Researcher: How does a small protein grip exposed helices where greasy side chains lie among polar ones, without burying a polar group that has no partner? The target is an anti-sigma factor antagonist from Micromonosporaceae, and the design is a 73-residue minibinder.

Target: MTDGRWEMSPDLESTAAELSLTVVRDGAEVRVAADGEVDMSTADSLRDCLDELLDQKPEKVVVDLAGVTFLDSSGIATLVRAYNRAINQGAGLNVVNCQANVRRVLELTGLLAVMTEGT

Starting binder: PPPGYTFEEVLELLREKAKEYGGPYEEFVKLVEENPPKNEAQLELYIILAELPGGSPLSDNAVKRAIAQLKAQ

Predicted structure:
């Protein structure tokens, strides 16, 4: 009976954000529910997911942000990139269920009205 | 957490966007140079706008909105 013990480093740079993505398809619409934090360490996961979904030529992508507690500039840029891509291929992209902090940032930039149209 | 960019890095990004895309980015970079961020919220807004994909009407409109806000203060 041997227990290993690990001393945790006080290195604050090792704190990692986590992001979980769940995809549900409903005909020509695809919904991705995000849970966690979108920042520099996780934004690539969201981008790759959205790119993969858009490769499938859906008519609409819905990004559900209900579980997103933090969204920084890298996350916002990722959403704008995906929106532009969707429009350029004749599709739509909307965000739904933004928490108050995320909604406020999208309002300040004028992005909220565009990304929540038809929701 | 601190912003992902310093003010100087934001200016470099904006200058590159102005060089590549022109339009509102040219006016915006000049206004940002004249209006260093007064607080972390303003720096974060500048970072968001600097990171938006260039060559996009949506990004152009966000930048134009920020220009109008800076001129109104």

Modeller: All structures and effects here are computed, by comparing predicted interfaces, and none is measured. Each mutant is compared with the parent, the best binder so far.

Researcher: Is the binder predicted to be worse after E44K+E51G+P53F?

Modeller: Yes, far worse, and it has no reliable pose. In the parent, helix 3's E51 hydrogen-bonds to target S73, loop residue P53 rests on target V80 and R81, and E44 only grazes the target. The three effects cannot be separated.

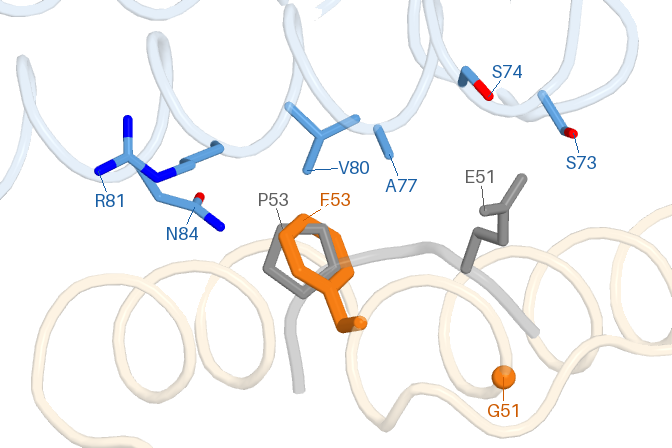
P53F and E51G near target S73, V80 and R81, with old side chains gray, new ones orange and target residues blue. Here and below, any dashes link polar atoms that lie close in one sampled model; the text goes by what most predictions agree on, which may be fewer bonds.

Researcher: Does L52V+P53F strengthen or weaken the modelled complex?

Modeller: It weakens it greatly, and the pose becomes uncertain. Both loop residues normally touch target V80, so shrinking one while enlarging the other may spoil the fit.

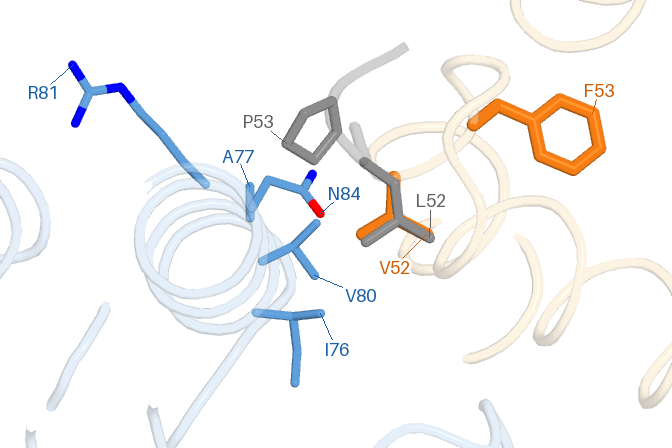
L52V and P53F beside target I76, V80 and R81.

Researcher: Tell me whether E51Y alone gains or loses predicted affinity.

Modeller: It loses affinity, with no dependable pose. Removing the carboxylate that hydrogen-bonds to target S73 may be costly in this parent.

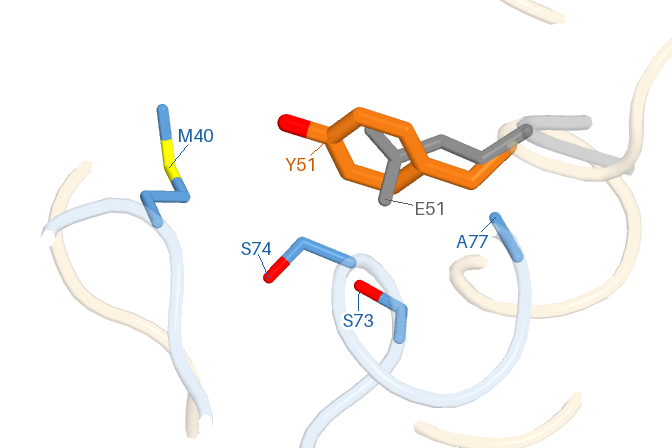
E51Y beside target M40, S73 and S74.

Researcher: Up, down or flat: where does I47H+N61R send predicted binding?

Modeller: Up, so this becomes the parent. On helix 3, I47 only rested against target S73, whereas histidine hydrogen-bonds to it, and E51 gives up its own bond. On helix 4, N61 had no steady contact, while the longer arginine reaches target V114. Either could supply the gain.

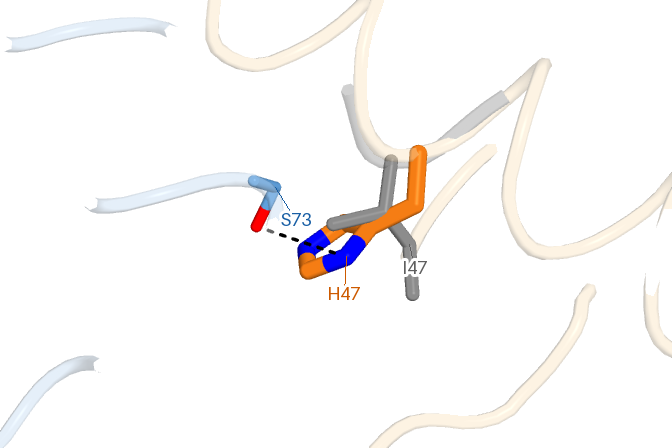
I47H beside target S73.

Researcher: Does L58Y+S59Q+R61K make a worse binder in the predictions?

Modeller: Yes, much worse, with no trustworthy pose. Helix 4's L58 sits among target V80, Y83, L111 and V114, where tyrosine may be too large or polar. But S59, which skims target V80, and R61 change too.

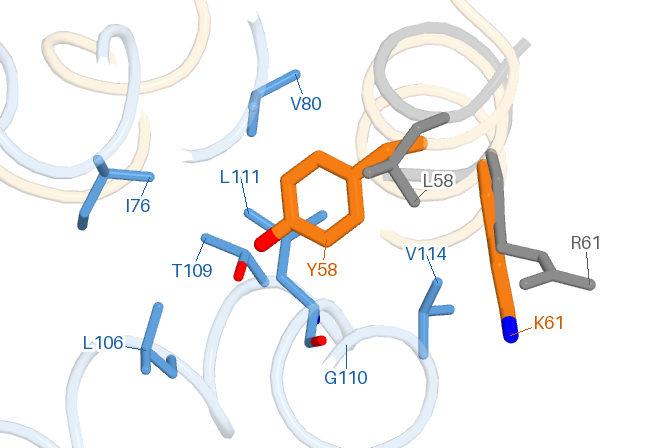
L58Y and R61K, laid onto the parent's pose, near target V80, L111 and V114.

Researcher: Is E51Y+S59T+Q69K expected to strengthen or weaken the complex?

Modeller: It strengthens it, and all three carry forward. Y51 lies against target S73 and S74, extending E51's contact, and binder L52 gains target I76, though R61 leaves V114. T59 still skims V80, and K69 drops Q69's faint touch on target L108. Tyrosine may suit now that H47 supplies the hydrogen bond, but its contribution isn't isolated.

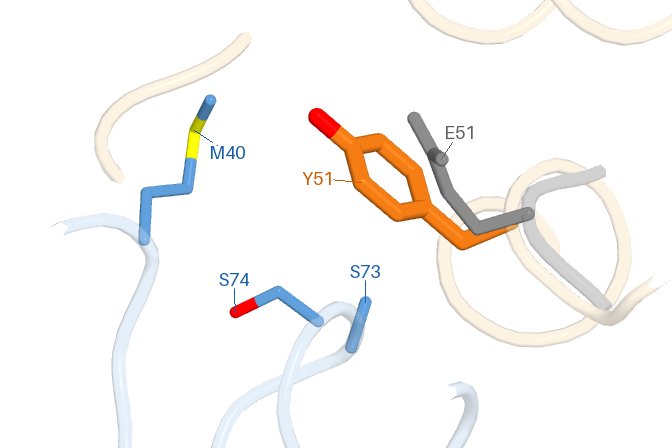
E51Y beside target M40, S73 and S74.

Researcher: Does H47L+R65T gain or lose predicted affinity?

Modeller: It loses a great deal, and no pose is convincing. Leucine cannot replace H47's hydrogen bond to target S73, and threonine may be too short to reach target G110 from helix 4, as R65 does. Either could be responsible.

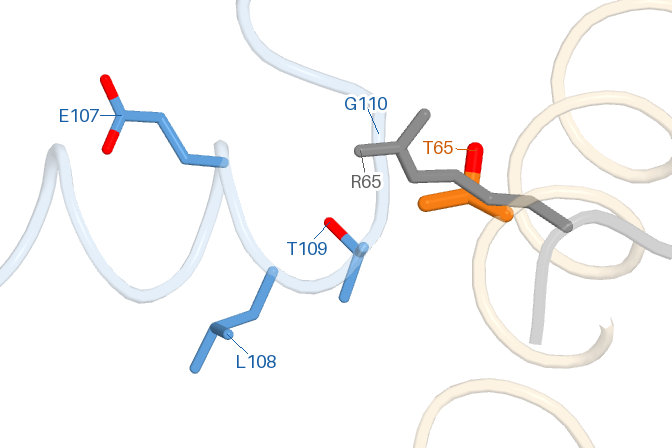
R65T near target L108, T109 and G110.

Researcher: Is modelled binding up, down or flat with S56D?

Modeller: Up, and D56 joins the parent. Serine in this loop already hydrogen-bonds to target N84; aspartate keeps that bond and also nestles against the residue. A carboxylate is a good acceptor for an amide, which may explain the gain. Binder R61 also returns to target V114.

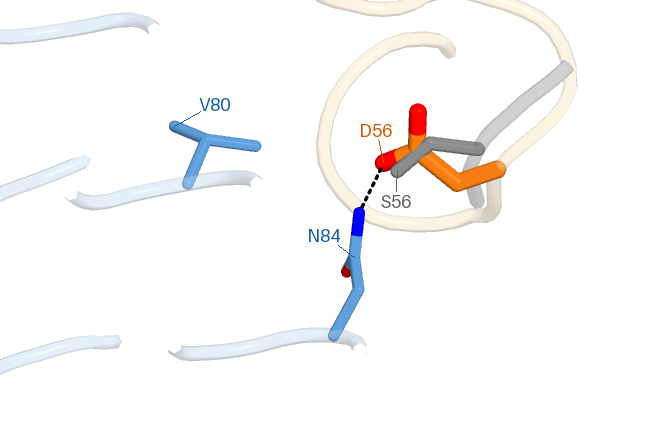
S56D beside target V80 and N84.

Researcher: Is the P53A mutant predicted to bind worse?

Modeller: Yes, far worse. Proline's ring covers target V80 and R81, while alanine makes no lasting contact, and R61 slips off V114. Proline probably both fills this spot and stiffens the loop.

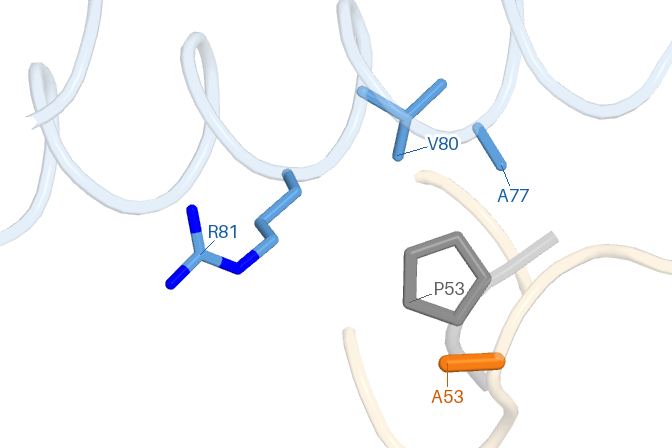
P53A near target A77, V80 and R81.

Researcher: Does L52V by itself strengthen or weaken the predicted complex?

Modeller: It weakens it sharply. Leucine spans target I76 and V80; the shorter valine touches I76 and A77 but misses V80. Binder Y51 picks up A77, but I48 loses its backbone hydrogen bond to target S73 and R61 loses V114, suggesting a shifted interface.

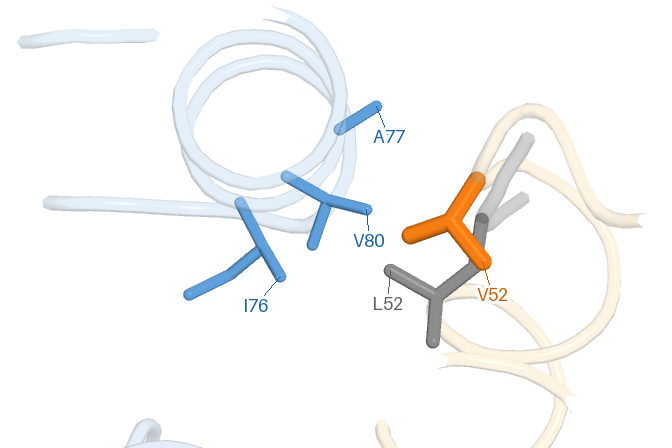
L52V beside target I76, A77 and V80.

Researcher: Is E44Y+D56E expected to gain or lose affinity?

Modeller: It loses heavily. Y44 settles against target V105, which E44 only brushed, and E56 keeps aspartate's contacts with target N84. R61 leaves V114, but these contacts don't explain so large a drop.

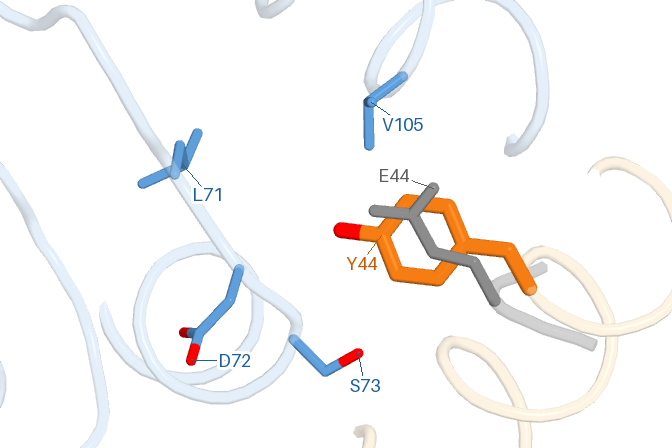
E44Y near target D72, S73 and V105.

Researcher: Up, down or flat for L58R in the predictions?

Modeller: Far down, without a credible pose. Arginine brings a charge where leucine fits among target V80, Y83, L111 and V114, and shedding its water there is probably too costly.

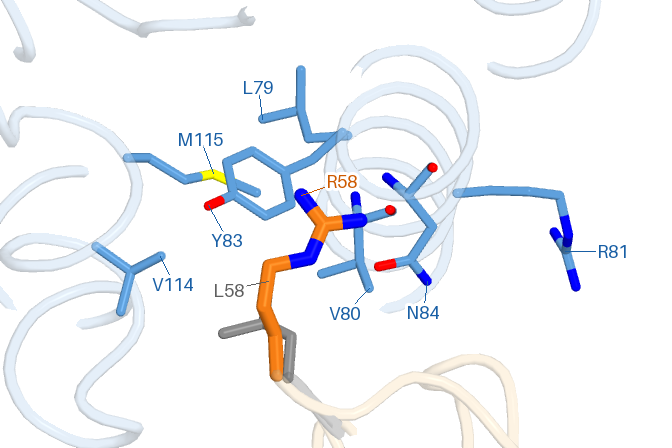
L58R, laid onto the parent's pose, near target V80, Y83 and V114.

Researcher: Does L52F leave a worse binder, as modelled?

Modeller: No, it binds about the same, so leucine stays. Phenylalanine keeps target I76 and V80 and adds L111, while R61 loses V114. The position seems to need hydrophobic reach, with room for a ring but no clear reward.

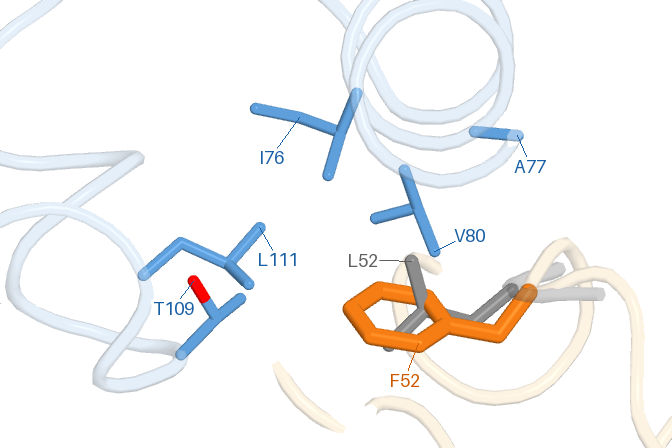
L52F beside target I76, V80 and L111.

Researcher: Does I48E strengthen or weaken the computed complex?

Modeller: It weakens it greatly. On helix 3, I48 lies against target S73 and I76 and hydrogen-bonds to S73 through its backbone. Glutamate loses that bond and I76, touching V105 and T109 instead, and binder H47, Y51 and L52 all shed contacts. Binder E44 gains target L108 and a salt bridge to R104, which apparently cannot offset placing a charge in a greasy patch.

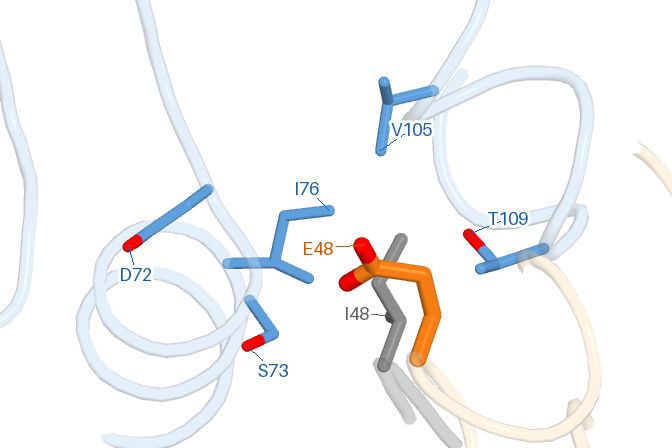
I48E among target S73, I76, V105 and T109.

Researcher: Tell me whether I48Q gains or loses predicted affinity.

Modeller: It loses a lot. Glutamine keeps target S73 and I76 and adds T109, which binder R65 also reaches. Yet the backbone bond goes, and L52 loses I76. Since glutamine is neutral, polarity or shape probably matters beyond charge.

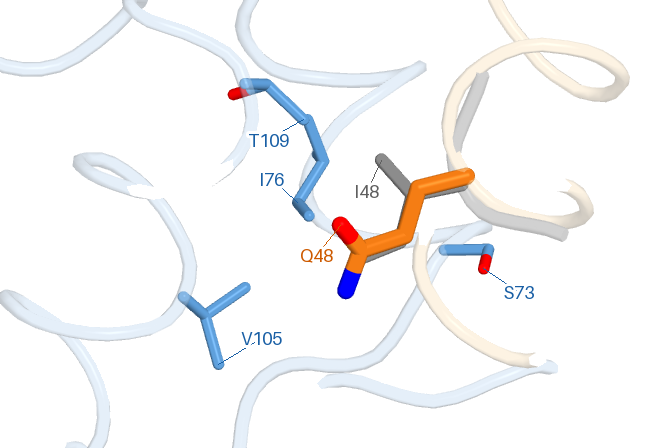
I48Q among target S73, I76 and T109.

Researcher: With I48S+Y51L, is expected binding up, down or flat?

Modeller: Steeply down. Serine hydrogen-bonds to target S73 but misses I76, and L51 keeps S73 without tyrosine's contact with S74. Binder L52 loses I76 and R61 loses V114. This fits a need for hydrophobic bulk at 48, though Y51L may share the blame.

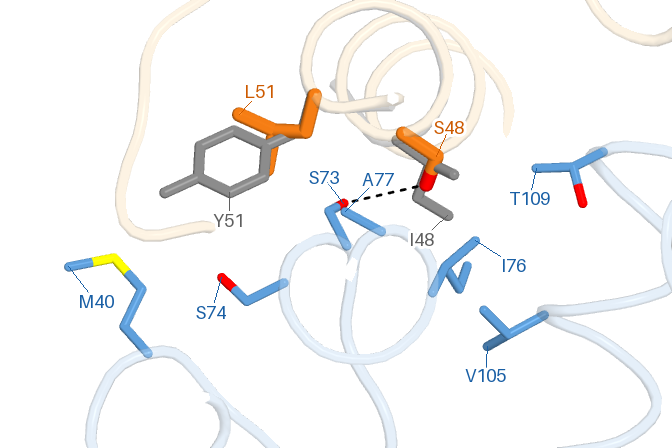
I48S and Y51L near target S73, S74 and I76.

Researcher: Is P53F alone predicted to make a worse binder?

Modeller: Yes, far worse, with no reliable pose. Phenylalanine may crowd target V80 and R81, where proline fits. With alanine also losing, proline's particular shape or backbone restraint seems to be what counts.

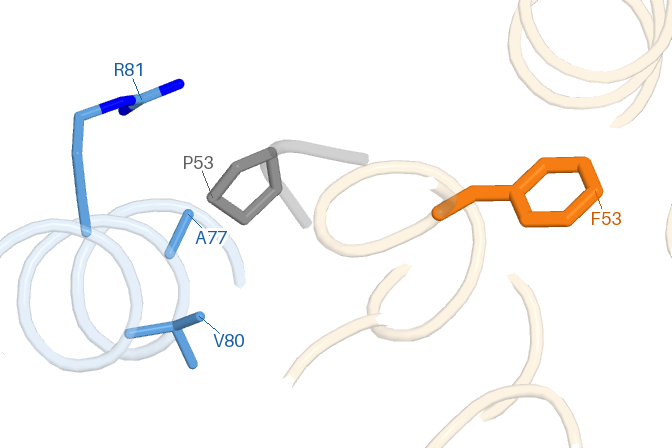
P53F, laid onto the parent's pose, near target A77, V80 and R81.

Researcher: Which design comes out best?

Modeller: The one carrying I47H+E51Y+S56D+S59T+N61R+Q69K. It is predicted to bind far better than the start, with a confidently modelled interface.

Best binder: PPPGYTFEEVLELLREKAKEYGGPYEEFVKLVEENPPKNEAQLELYHILAYLPGGDPLTDRAVKRAIAKLKAQ

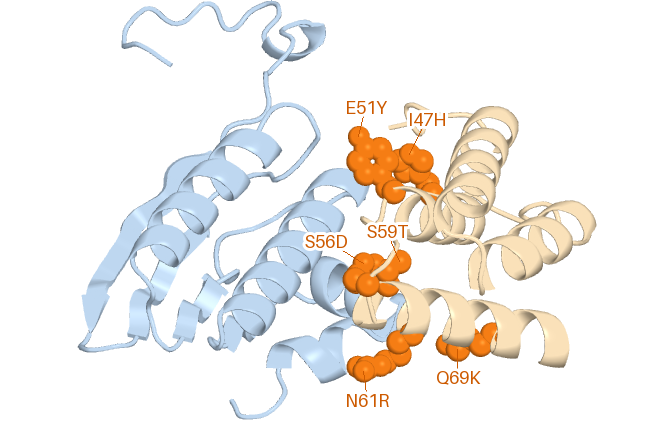
The final complex, with the target pale blue, the binder pale orange and side chains that differ from the start as orange spheres.

Researcher: What does this target want from a binder?

Modeller: The predictions favor a hydrophobic core: binder I48 on target I76, leucine or phenylalanine at 52 across I76 and V80, P53 on V80 and R81, and L58 among V80, Y83, L111 and V114.

Around it, they favor hydrogen bonds from binder H47 to target S73 and from D56 to N84, with Y51 covering S73 and S74 in the design that has H47. Of the substitutions kept, only S56D shows a gain on its own. At the rim, binder L45 touches target L108, R65 touches G110, and R61's contact with V114 comes and goes.

They disfavor polar side chains at 48, a positive charge at 58, shortening 52 and replacing proline 53. New contacts at the edge do not appear to pay for a disturbed core.